# An antibody Fv on the helices of Pcc1

The starting design was an antibody Fv set against a largely helical face of Pcc1, an archaeal protein annotated as a transcription factor.

Target sequence: MKSISEEKVSGSAMLRLNFASQRRANAAYHALLAEADFSHRGGSIVKLEGKSVVVEINADDPVSLRASLNSYLRLMHIIKSVDQDIG

Starting design: VH: QVQLQQSGPELVRPGVSVKISCKGSGYTFTNYALHWVKQSHAKSLEWIGVFFPGLDGANYNQKFKGRATMTVDKSSSTAYMELARLTSEDSAIYYCARFGRISGSGNALAYWGQGTSVTVSS VL: DIVLTQSPASLAVSLGQRATISCRASESLENFGVNNLNWFQQKPGQPPKLLISAASNLASGVPARFIGSGSGTDFSLNIHPVEEDDTAMYFCQQFHKLPFTFGGGTKLEIK

This is the structural model for those sequences.
């Protein structure tokens, strides 16, 4: 019986970051992989999809989900803040 | 294992430029952004900006935009920060720094160079 | 720019006692329930060393006697028990908005 003593809420989120070119998406993909913990063990998965980078977050509880979301959104903000044409 | 090794002290006159280097080792240089921080007194830390080698792009604190220039040499895993038109107010220690991994440091500057002292004297 | 105000500017604490350093932000540092504030320790001649990330997460290799707390605009770093090796400058740093900014620093001495 699990009605009172212990209840776990799992959650997931998906973040997509779009770029003007696949080259820039690929650079961001490697950066997100390198600066973030890439794990299939209930953590996160970073994927390159054409001109987009997709981060799938799976967490065992709402606190962990929000923490992961915040961390990835801040990394993405930094990446977009420096994203410019190589010229 | 991650190391950021900076260039040595600089003594310069007002009005000239200085270019500081930061060599990264123990990680894939192009995959991590490098931040630059100024410390002009024991209590005065200022963020200069960030350069992301893999994106070949920068974001500058507006306070330093137009005077600070951040670049990299990917082949030598070395970042540079050049500061122009120096005054005595630019006398400081300049650091390069890198984020740690999310699982470890939570998007925080966990790795720092040893600092480069710049002294601007007339 | 987000202003971080630290207090006190300096303090002296007896060995084994508690040191409390506060950091107040000019606007909330909270995003998705996470407080985007870091704490650094800096000893003379050394670069800053990360102690605490996201207000309360202890960095690798940092002793558990360093405890970060707070939310929104009000944060504190507690050190208990204080040891001789804790003599240093302490800085808070926000990573909520660019440009990132630092507090003015707090000097801790062991009396």
């Amino acid at each position: 019986m699990k009605s009172i003593s212990e209840e776990k809420v799992s959650g997931s989120a998906m973040l997509r970051l779009n770029f003007a070119s696949q080259r820039r998406a690929n650079a961001a993909y490697h950066a997100l992989l390198a600066e973030a913990d890439f794990s299939h063990r209930g953590g996160s998965i970073v994927k390159l999809e054409g001109k987009s980078v997709v981060v799938e977050i799976n967490a065992d509880d709402p606190v962990s989900l929000r923490a992961s979301l915040n961390s990835y959104l801040r990394l993405m903000h930094i990446i977009k803040s420096v994203d410019q044409d190589i010229g | 294992q991650v190391q950021l090794q900076q260039s040595g002290p600089e003594l310069v006159r007002p009005g000239v430029s200085v270019k500081i280097s930061c060599k990264g080792s123990g990680y894939t240089f192009t995959n991590y952004a490098l931040h630059w921080v100024k410390q002009s007194h024991a209590k005065s830390l200022e963020w200069i900006g960030v350069f992301f080698p893999g994106l070949d792009g920068a974001n500058y604190n507006q306070k330093f935009k137009g005077r600070a220039t951040m670049t990299v040499d990917k082949s030598s895993s070395t970042a540079y920060m050049e500061l122009a038109r120096l005054t005595s107010e630019d006398s400081a220690i300049y650091y390069c720094a890198r984020f740690g991994r999310i699982s470890g440091s939570g998007n925080a500057l966990a790795y720092w160079g040893q600092g480069t002292s710049v002294t601007v004297s007339s | 720019d987000i202003v971080l105000t630290q207090s006190p500017a300096s303090l002296a604490v007896s060995l084994g006692q508690r040191a409390t350093i506060s950091c107040r932000a000019s606007e909330s540092l909270e995003n998705f329930g996470v407080n985007n504030l870091n704490w650094f320790q800096q000893k003379p001649g050394q670069p800053p060393k990360l102690l605490i990330s996201a207000a309360s997460n202890l960095a690798s290799g940092v002793p558990a006697r360093f405890i970060g707390s707070g939310s929104g605009t009000d944060f504190s770093l507690n050190i208990h028990p204080v040891e001789e090796d804790d003599t240093a400058m302490y800085f808070c740093q926000q990573f909520h908005k660019l440009p990132f900014t630092f507090g003015g620093g707090t000097k801790l001495e062991i009396k």

Numbering is sequential along each chain. Antibody residues carry the prefix VH or VL, and unprefixed residues belong to the target. All structures and changes in binding came from computational modelling, with nothing measured.

In CDR-H2, VH Phe52 and VH Leu55 covered a nonpolar patch around Ile79 and Val82, while VH Phe99 and VL Phe100 met at Ile78. CDR-H1 lay against Ala34, and CDR-H3 reached Glu35, Ser71 and Arg74. VL followed the helix from Arg66 to His77. Each variant was compared with its parent, the best design up to that point.

## The CDR-H3 tip and the rim of the site

VH I102E was predicted to bind worse. VH Ile102 had packed against Glu35, Ser71 and Tyr72, whereas the variant could not be placed reliably. Trading a nonpolar side chain for a carboxylate beside Glu35 plausibly cost packing and added repulsion.

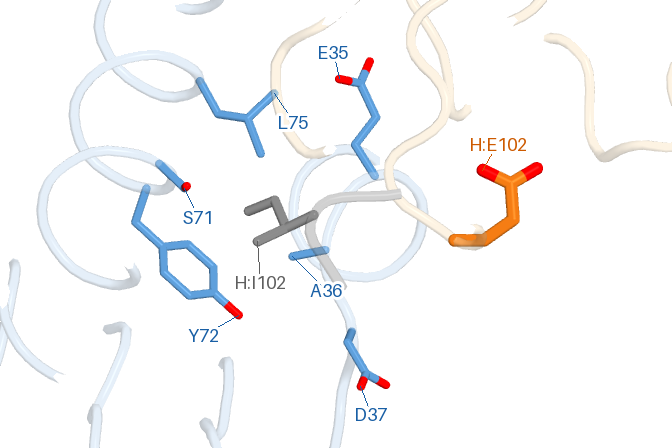
VH I102E laid onto the parent's pose near Glu35, Ser71 and Tyr72, with the old side chain gray, the new one orange and target residues blue. Throughout, dashed lines are the polar contacts of just the one model drawn; some don't hold up in repeat predictions, and the text doesn't count them.

VH G57R with VH S103G came out far behind in the prediction. VH Gly57 had grazed Val82, and VH Ser103 had rested on Asp37. The model found no convincing arrangement for the variant, and either the added bulk or the deleted side chain could have been responsible.

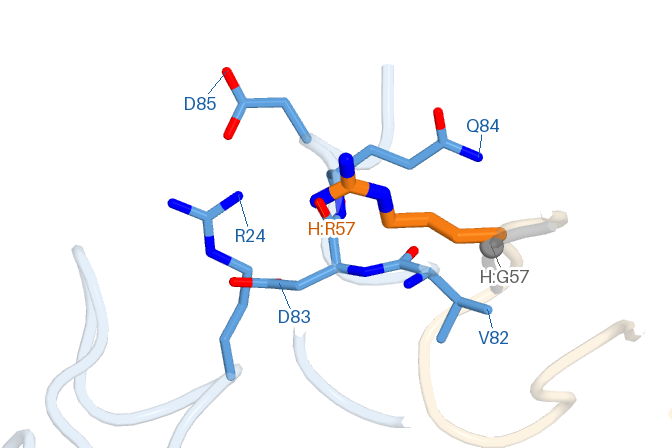
VH G57R overlaid on the parent's pose near Val82, Asp83 and Asp85.

The pairing of VH N31M and VL N36L was predicted to be strongly deleterious. VH Asn31 had lain against His30 and Ala34, with VL Asn36 at the fringe of Asn70 and Arg74. Both amides became greasy side chains, but without a dependable pose their effects could not be separated.

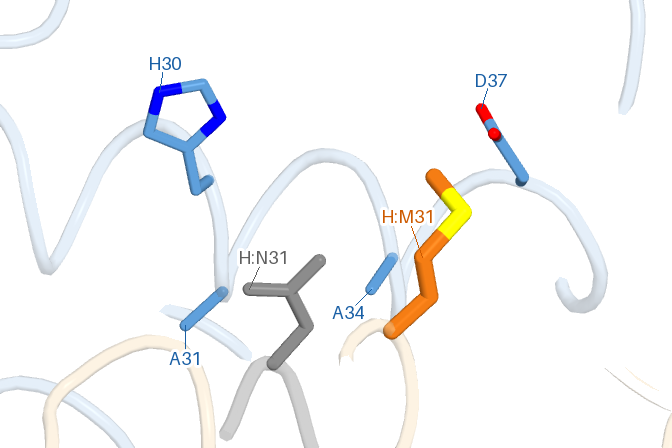
VH N31M with His30, Ala31 and Ala34.

Together, VH N59R and VL G33L were predicted to be neutral. VH Arg59 kept the contact with Ser81 and added a salt bridge to Asp85, while VL Leu33 packed on Arg66, which glycine had only brushed. VL Phe32, however, lost its backbone hydrogen bond to Arg66. Gains and losses may have cancelled, and the parent was retained.

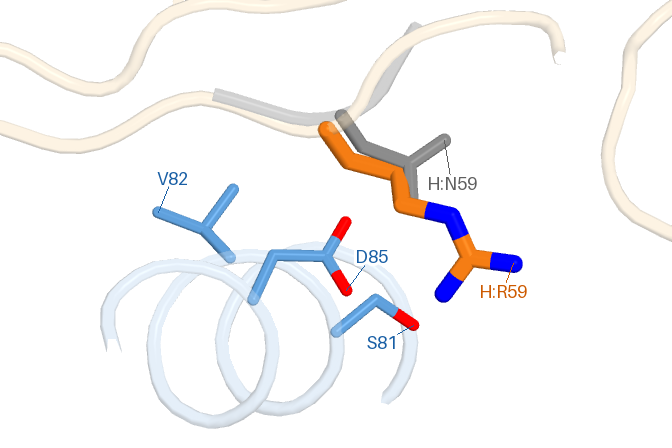
VH N59R with Ser81, Val82 and Asp85.

A variant carrying VH L55M and VH G57P was predicted to bind much more weakly. VH Leu55 had covered Ala27, Ile79 and Val82, next to the light touch of VH Gly57. The new binding mode was uncertain. Proline restricts the backbone and may have distorted the loop, though methionine could also have contributed.

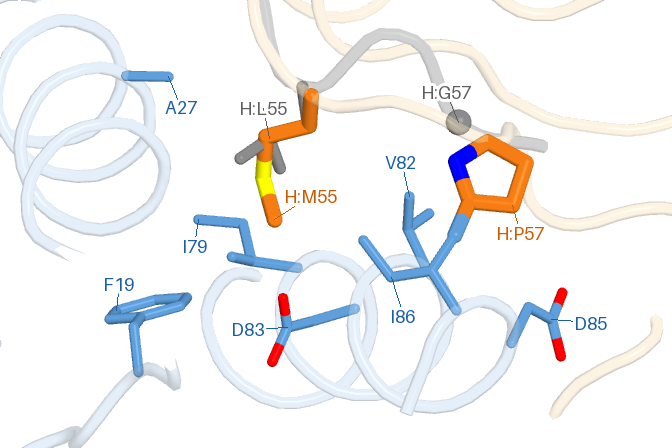
VH L55M and VH G57P with Ala27, Ile79, Val82 and Ile86.

VH G54W plus VH A58V also fell far behind in the prediction. The original small residues had skirted the target, VH Gly54 at Ala27 and VH Ala58 at Ser81 and Val82. No trustworthy pose emerged, perhaps because the loop lay too close to accept larger groups.

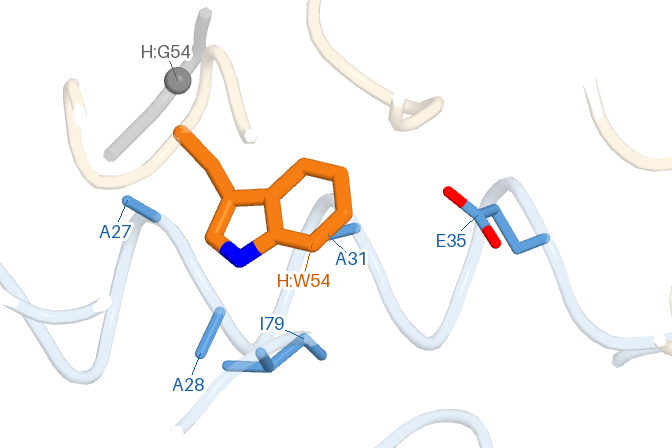
VH G54W superimposed on the parent's pose near Ala27, Ala28 and Ala31.

Combining VH G57R with VH N59Y gave a variant predicted to bind far worse. The parent had touched Val82 and Ser81 through these positions, but the variant's placement was unresolved. Every variant replacing VH Gly57 had fared badly, suggesting a need for glycine, although each carried a second change.

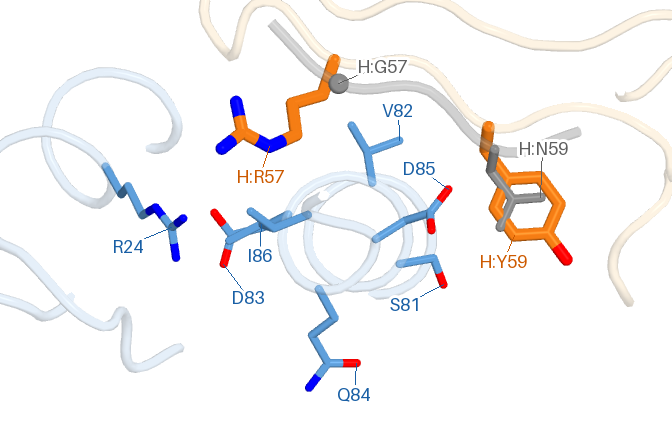
VH G57R and VH N59Y with Ser81, Val82 and Asp85.

## The VH loops around Glu35

VH G100E was predicted to bind better and became the parent. Like the glycine before it, VH Glu100 made only glancing contact with Glu35. Its neighbour VH Arg101, however, gained hydrogen bonds with Glu35 and Ser71, while VH Ile102 left Ser71 and Tyr72 and VH Ser103 left Asp37. The benefit therefore seemed indirect: replacing a flexible glycine may have favored a loop shape that presented the arginine.

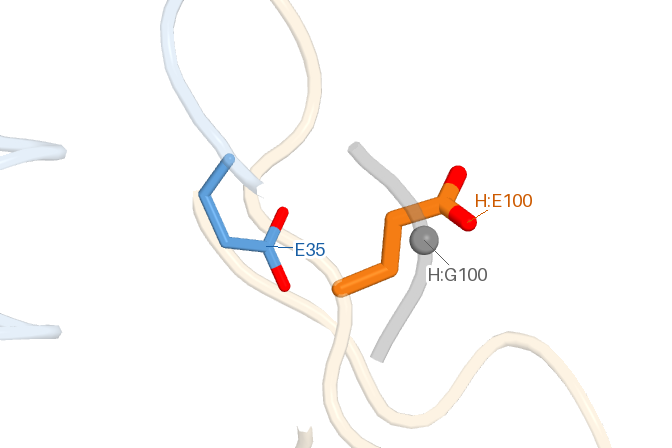
VH G100E beside Glu35.

For VH F52L, the prediction was weaker binding. Leucine kept Ile79 and Val82 and picked up Ile78, but lost the phenylalanine's contact with Ala31. VH Arg101 also lost hydrogen bonds with Glu35, while VH Asn59 switched its hydrogen bond from Ser81 to Asp85. The ring apparently spanned the two helices in a way leucine could not.

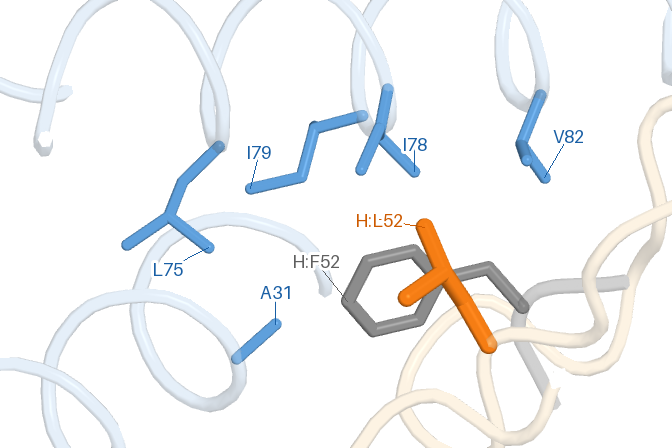
VH F52L with Ala31, Ile78, Ile79 and Val82.

## The VL loops from Arg66 to Arg74

VL F32Y with VL N36A came out ahead in the prediction, and both were carried forward. VL Tyr32 gave up the phenylalanine's packing on Arg66 and Leu73 and its backbone hydrogen bond to Arg66. VL Ala36 lost the asparagine's hydrogen bond to Asn70 and scarcely reached Arg74. Meanwhile, the backbone of VL Asn31 bonded to Asn70, and VH Arg101 packed on Leu75. The interface may have settled more favorably, but this variant alone could not show which change mattered.

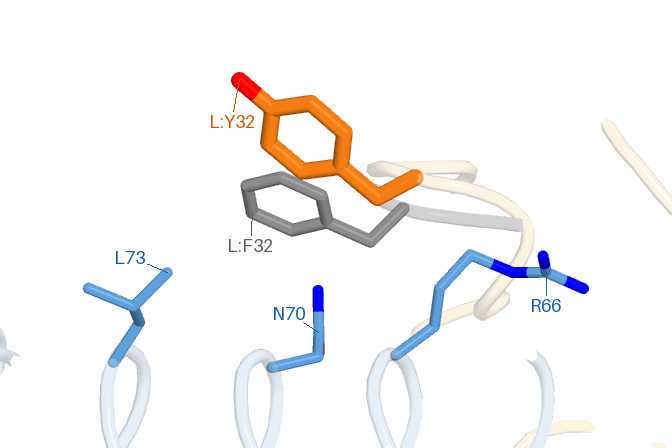
VL F32Y with Arg66, Asn70 and Leu73.

VL F95M was predicted to be highly deleterious. The phenylalanine had packed against Arg74, which methionine hardly reached, and VH Arg101 lost interactions with Glu35, Asp37 and Leu75. A flat ring probably supported the long arginine side chain of the target better than a flexible thioether did.

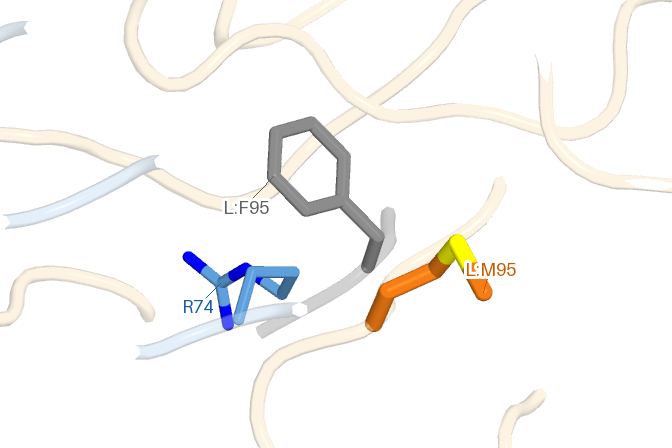
VL F95M beside Arg74.

The reversion VL Y32F was predicted to be neutral and was not kept. Phenylalanine packed on Leu69 and Leu73, where tyrosine had merely skimmed Arg66, and VL Leu98 regained His77. Since the two rings performed alike, the earlier gain most likely came from VL N36A.

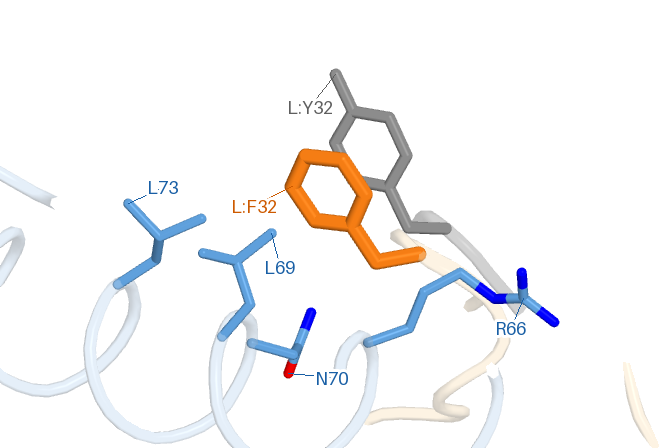
VL Y32F with Arg66, Leu69 and Leu73.

VL Y32F combined with VL F95Y was predicted to bind more tightly, making this the new parent. VL Phe32 packed on Leu73, and VL Tyr95 preserved the aromatic contact with Arg74, though VH Arg101 lost a salt bridge to Asp37. The reversion alone had been neutral, which pointed to VL F95Y. A more polar ring may suit a charged neighbour, but the contacts did not explain the gain.

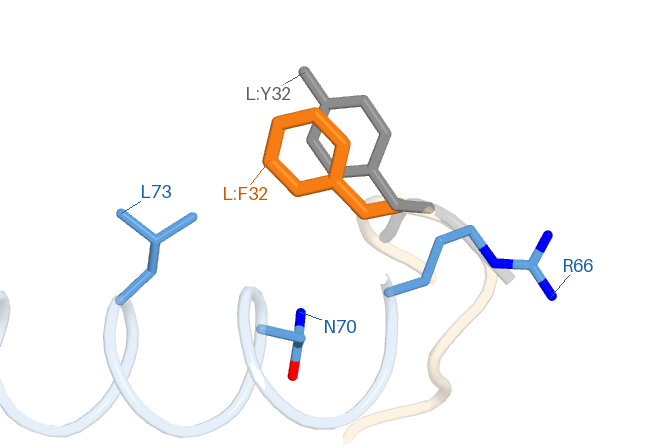
VL Y32F with Arg66, Asn70 and Leu73.

## VH along the helix from Ser71 to Asp85

VH F52Y was predicted to bind much worse. Tyrosine retained Ala31, Ile79 and Val82, added Ile78 and hydrogen-bonded to Glu35. Yet the pose shifted, separating VH Asn31 from Ala31 and Ala34, and VH Leu55 from Ile79. Accommodating a hydroxyl in this mostly nonpolar site seemed to cost more than the new bond returned.

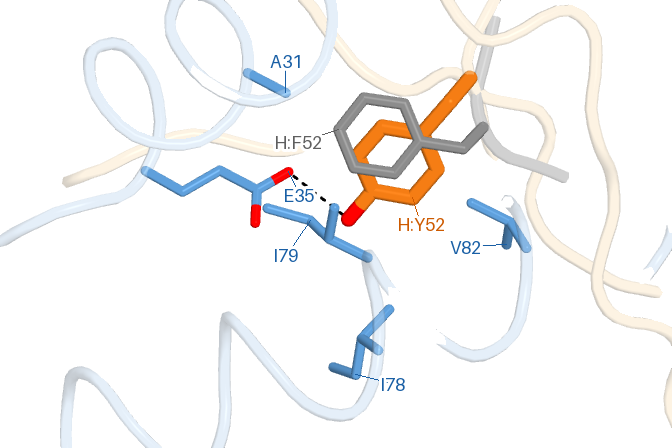
VH F52Y with Ala31, Glu35, Ile79 and Val82.

The prediction placed VH N107F far behind the parent. Phenylalanine kept the packing on Ser71 and Arg74 and added Leu75, but could not reproduce the asparagine's hydrogen bond to the Ser71 backbone. VH Phe99 lost Leu75, and CDR-H1 lost packing on Ala34. Despite new polar contacts elsewhere, the ring appeared to displace its neighbours from a site suited to a small amide.

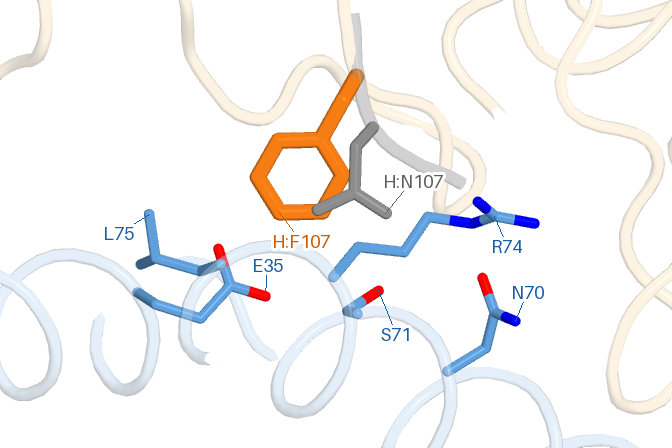
VH N107F with Ser71, Arg74 and Leu75.

VH A33L was predicted to be beneficial and was adopted. Alanine had only just reached Ile78, whereas leucine packed against Leu75, Ile78 and Ile79. VH Val50 also met Ile78, and VH Phe52 extended to Ala27 and Ala28, although a few contacts were lost, including that of VH Leu55 with Ile79. Leucine probably filled spare room over the hydrophobic face of the helix.

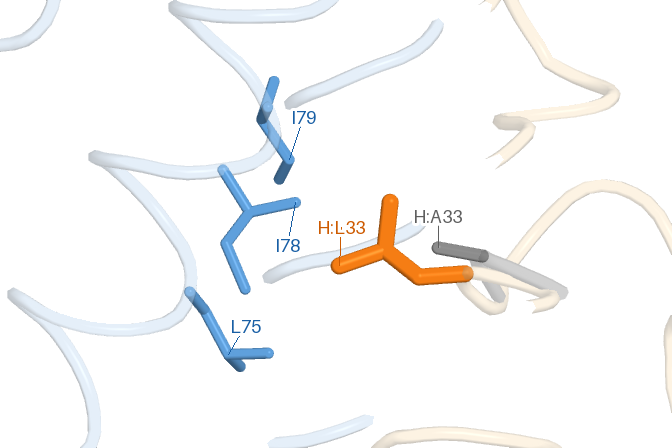
VH A33L with Leu75, Ile78 and Ile79.

VH N59V came out level in the prediction, so the parent stood. Valine kept the packing on Ser81 and Val82 but lacked the asparagine's hydrogen bond to Asp85. That bond evidently added little, perhaps because water competes well at the edge of an interface.

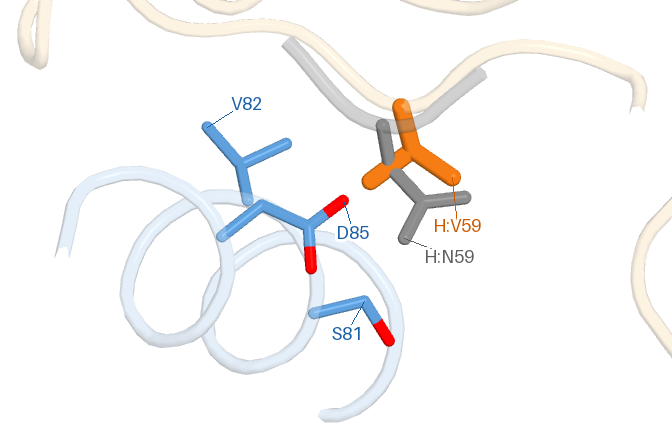
VH N59V with Ser81, Val82 and Asp85.

## The assembled interface and what Pcc1 wants

The best design overall carried VH A33L, VH G100E, VL N36A and VL F95Y. It was predicted to bind far better than the start, with a confidently modelled interface.

Final design: VH: QVQLQQSGPELVRPGVSVKISCKGSGYTFTNYLLHWVKQSHAKSLEWIGVFFPGLDGANYNQKFKGRATMTVDKSSSTAYMELARLTSEDSAIYYCARFERISGSGNALAYWGQGTSVTVSS VL: DIVLTQSPASLAVSLGQRATISCRASESLENFGVNALNWFQQKPGQPPKLLISAASNLASGVPARFIGSGSGTDFSLNIHPVEEDDTAMYFCQQYHKLPFTFGGGTKLEIK

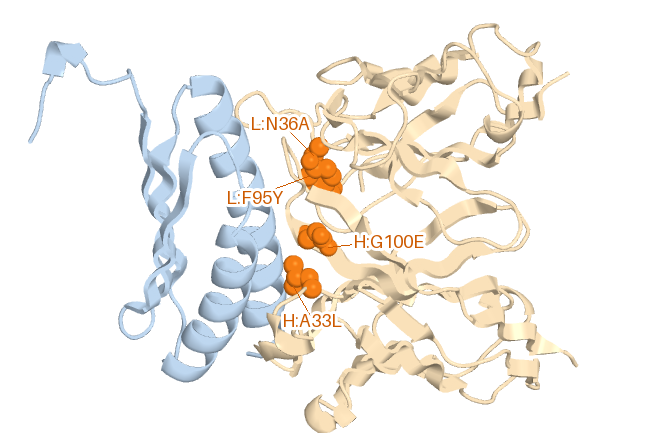
The final complex, with the target pale blue, the binder pale orange and side chains that differ from the start as orange spheres.

The predictions favored a hydrophobic centre over Leu75, Ile78, Ile79 and Val82. Leucine suited VH position 33, supported by VH Val50, VH Phe99 and VL Phe100. VH position 52 did best with phenylalanine, reaching across to Ala31 without a hydroxyl to accommodate.

Around that centre, the models favored specific polar partners. VH Arg101 engaged Glu35, Ser71 and Tyr72, with glutamate preceding it, and VH Asn107 bonded to the Ser71 backbone. Arg74 was best met by an aromatic ring at VL position 95, preferably tyrosine, with VL His96 supplying hydrogen bonds. Alanine was favored at VL position 36, while VL position 32 and VH position 59 tolerated alternatives.

The predictions argued against an acid at VH position 102, a bulky ring at VH position 107 and methionine at VL position 95. Replacing the CDR-H2 glycines was also disfavored, though only tested alongside other changes. An added hydrogen bond or salt bridge was no guarantee of better predicted binding when it came at the expense of neighbouring contacts.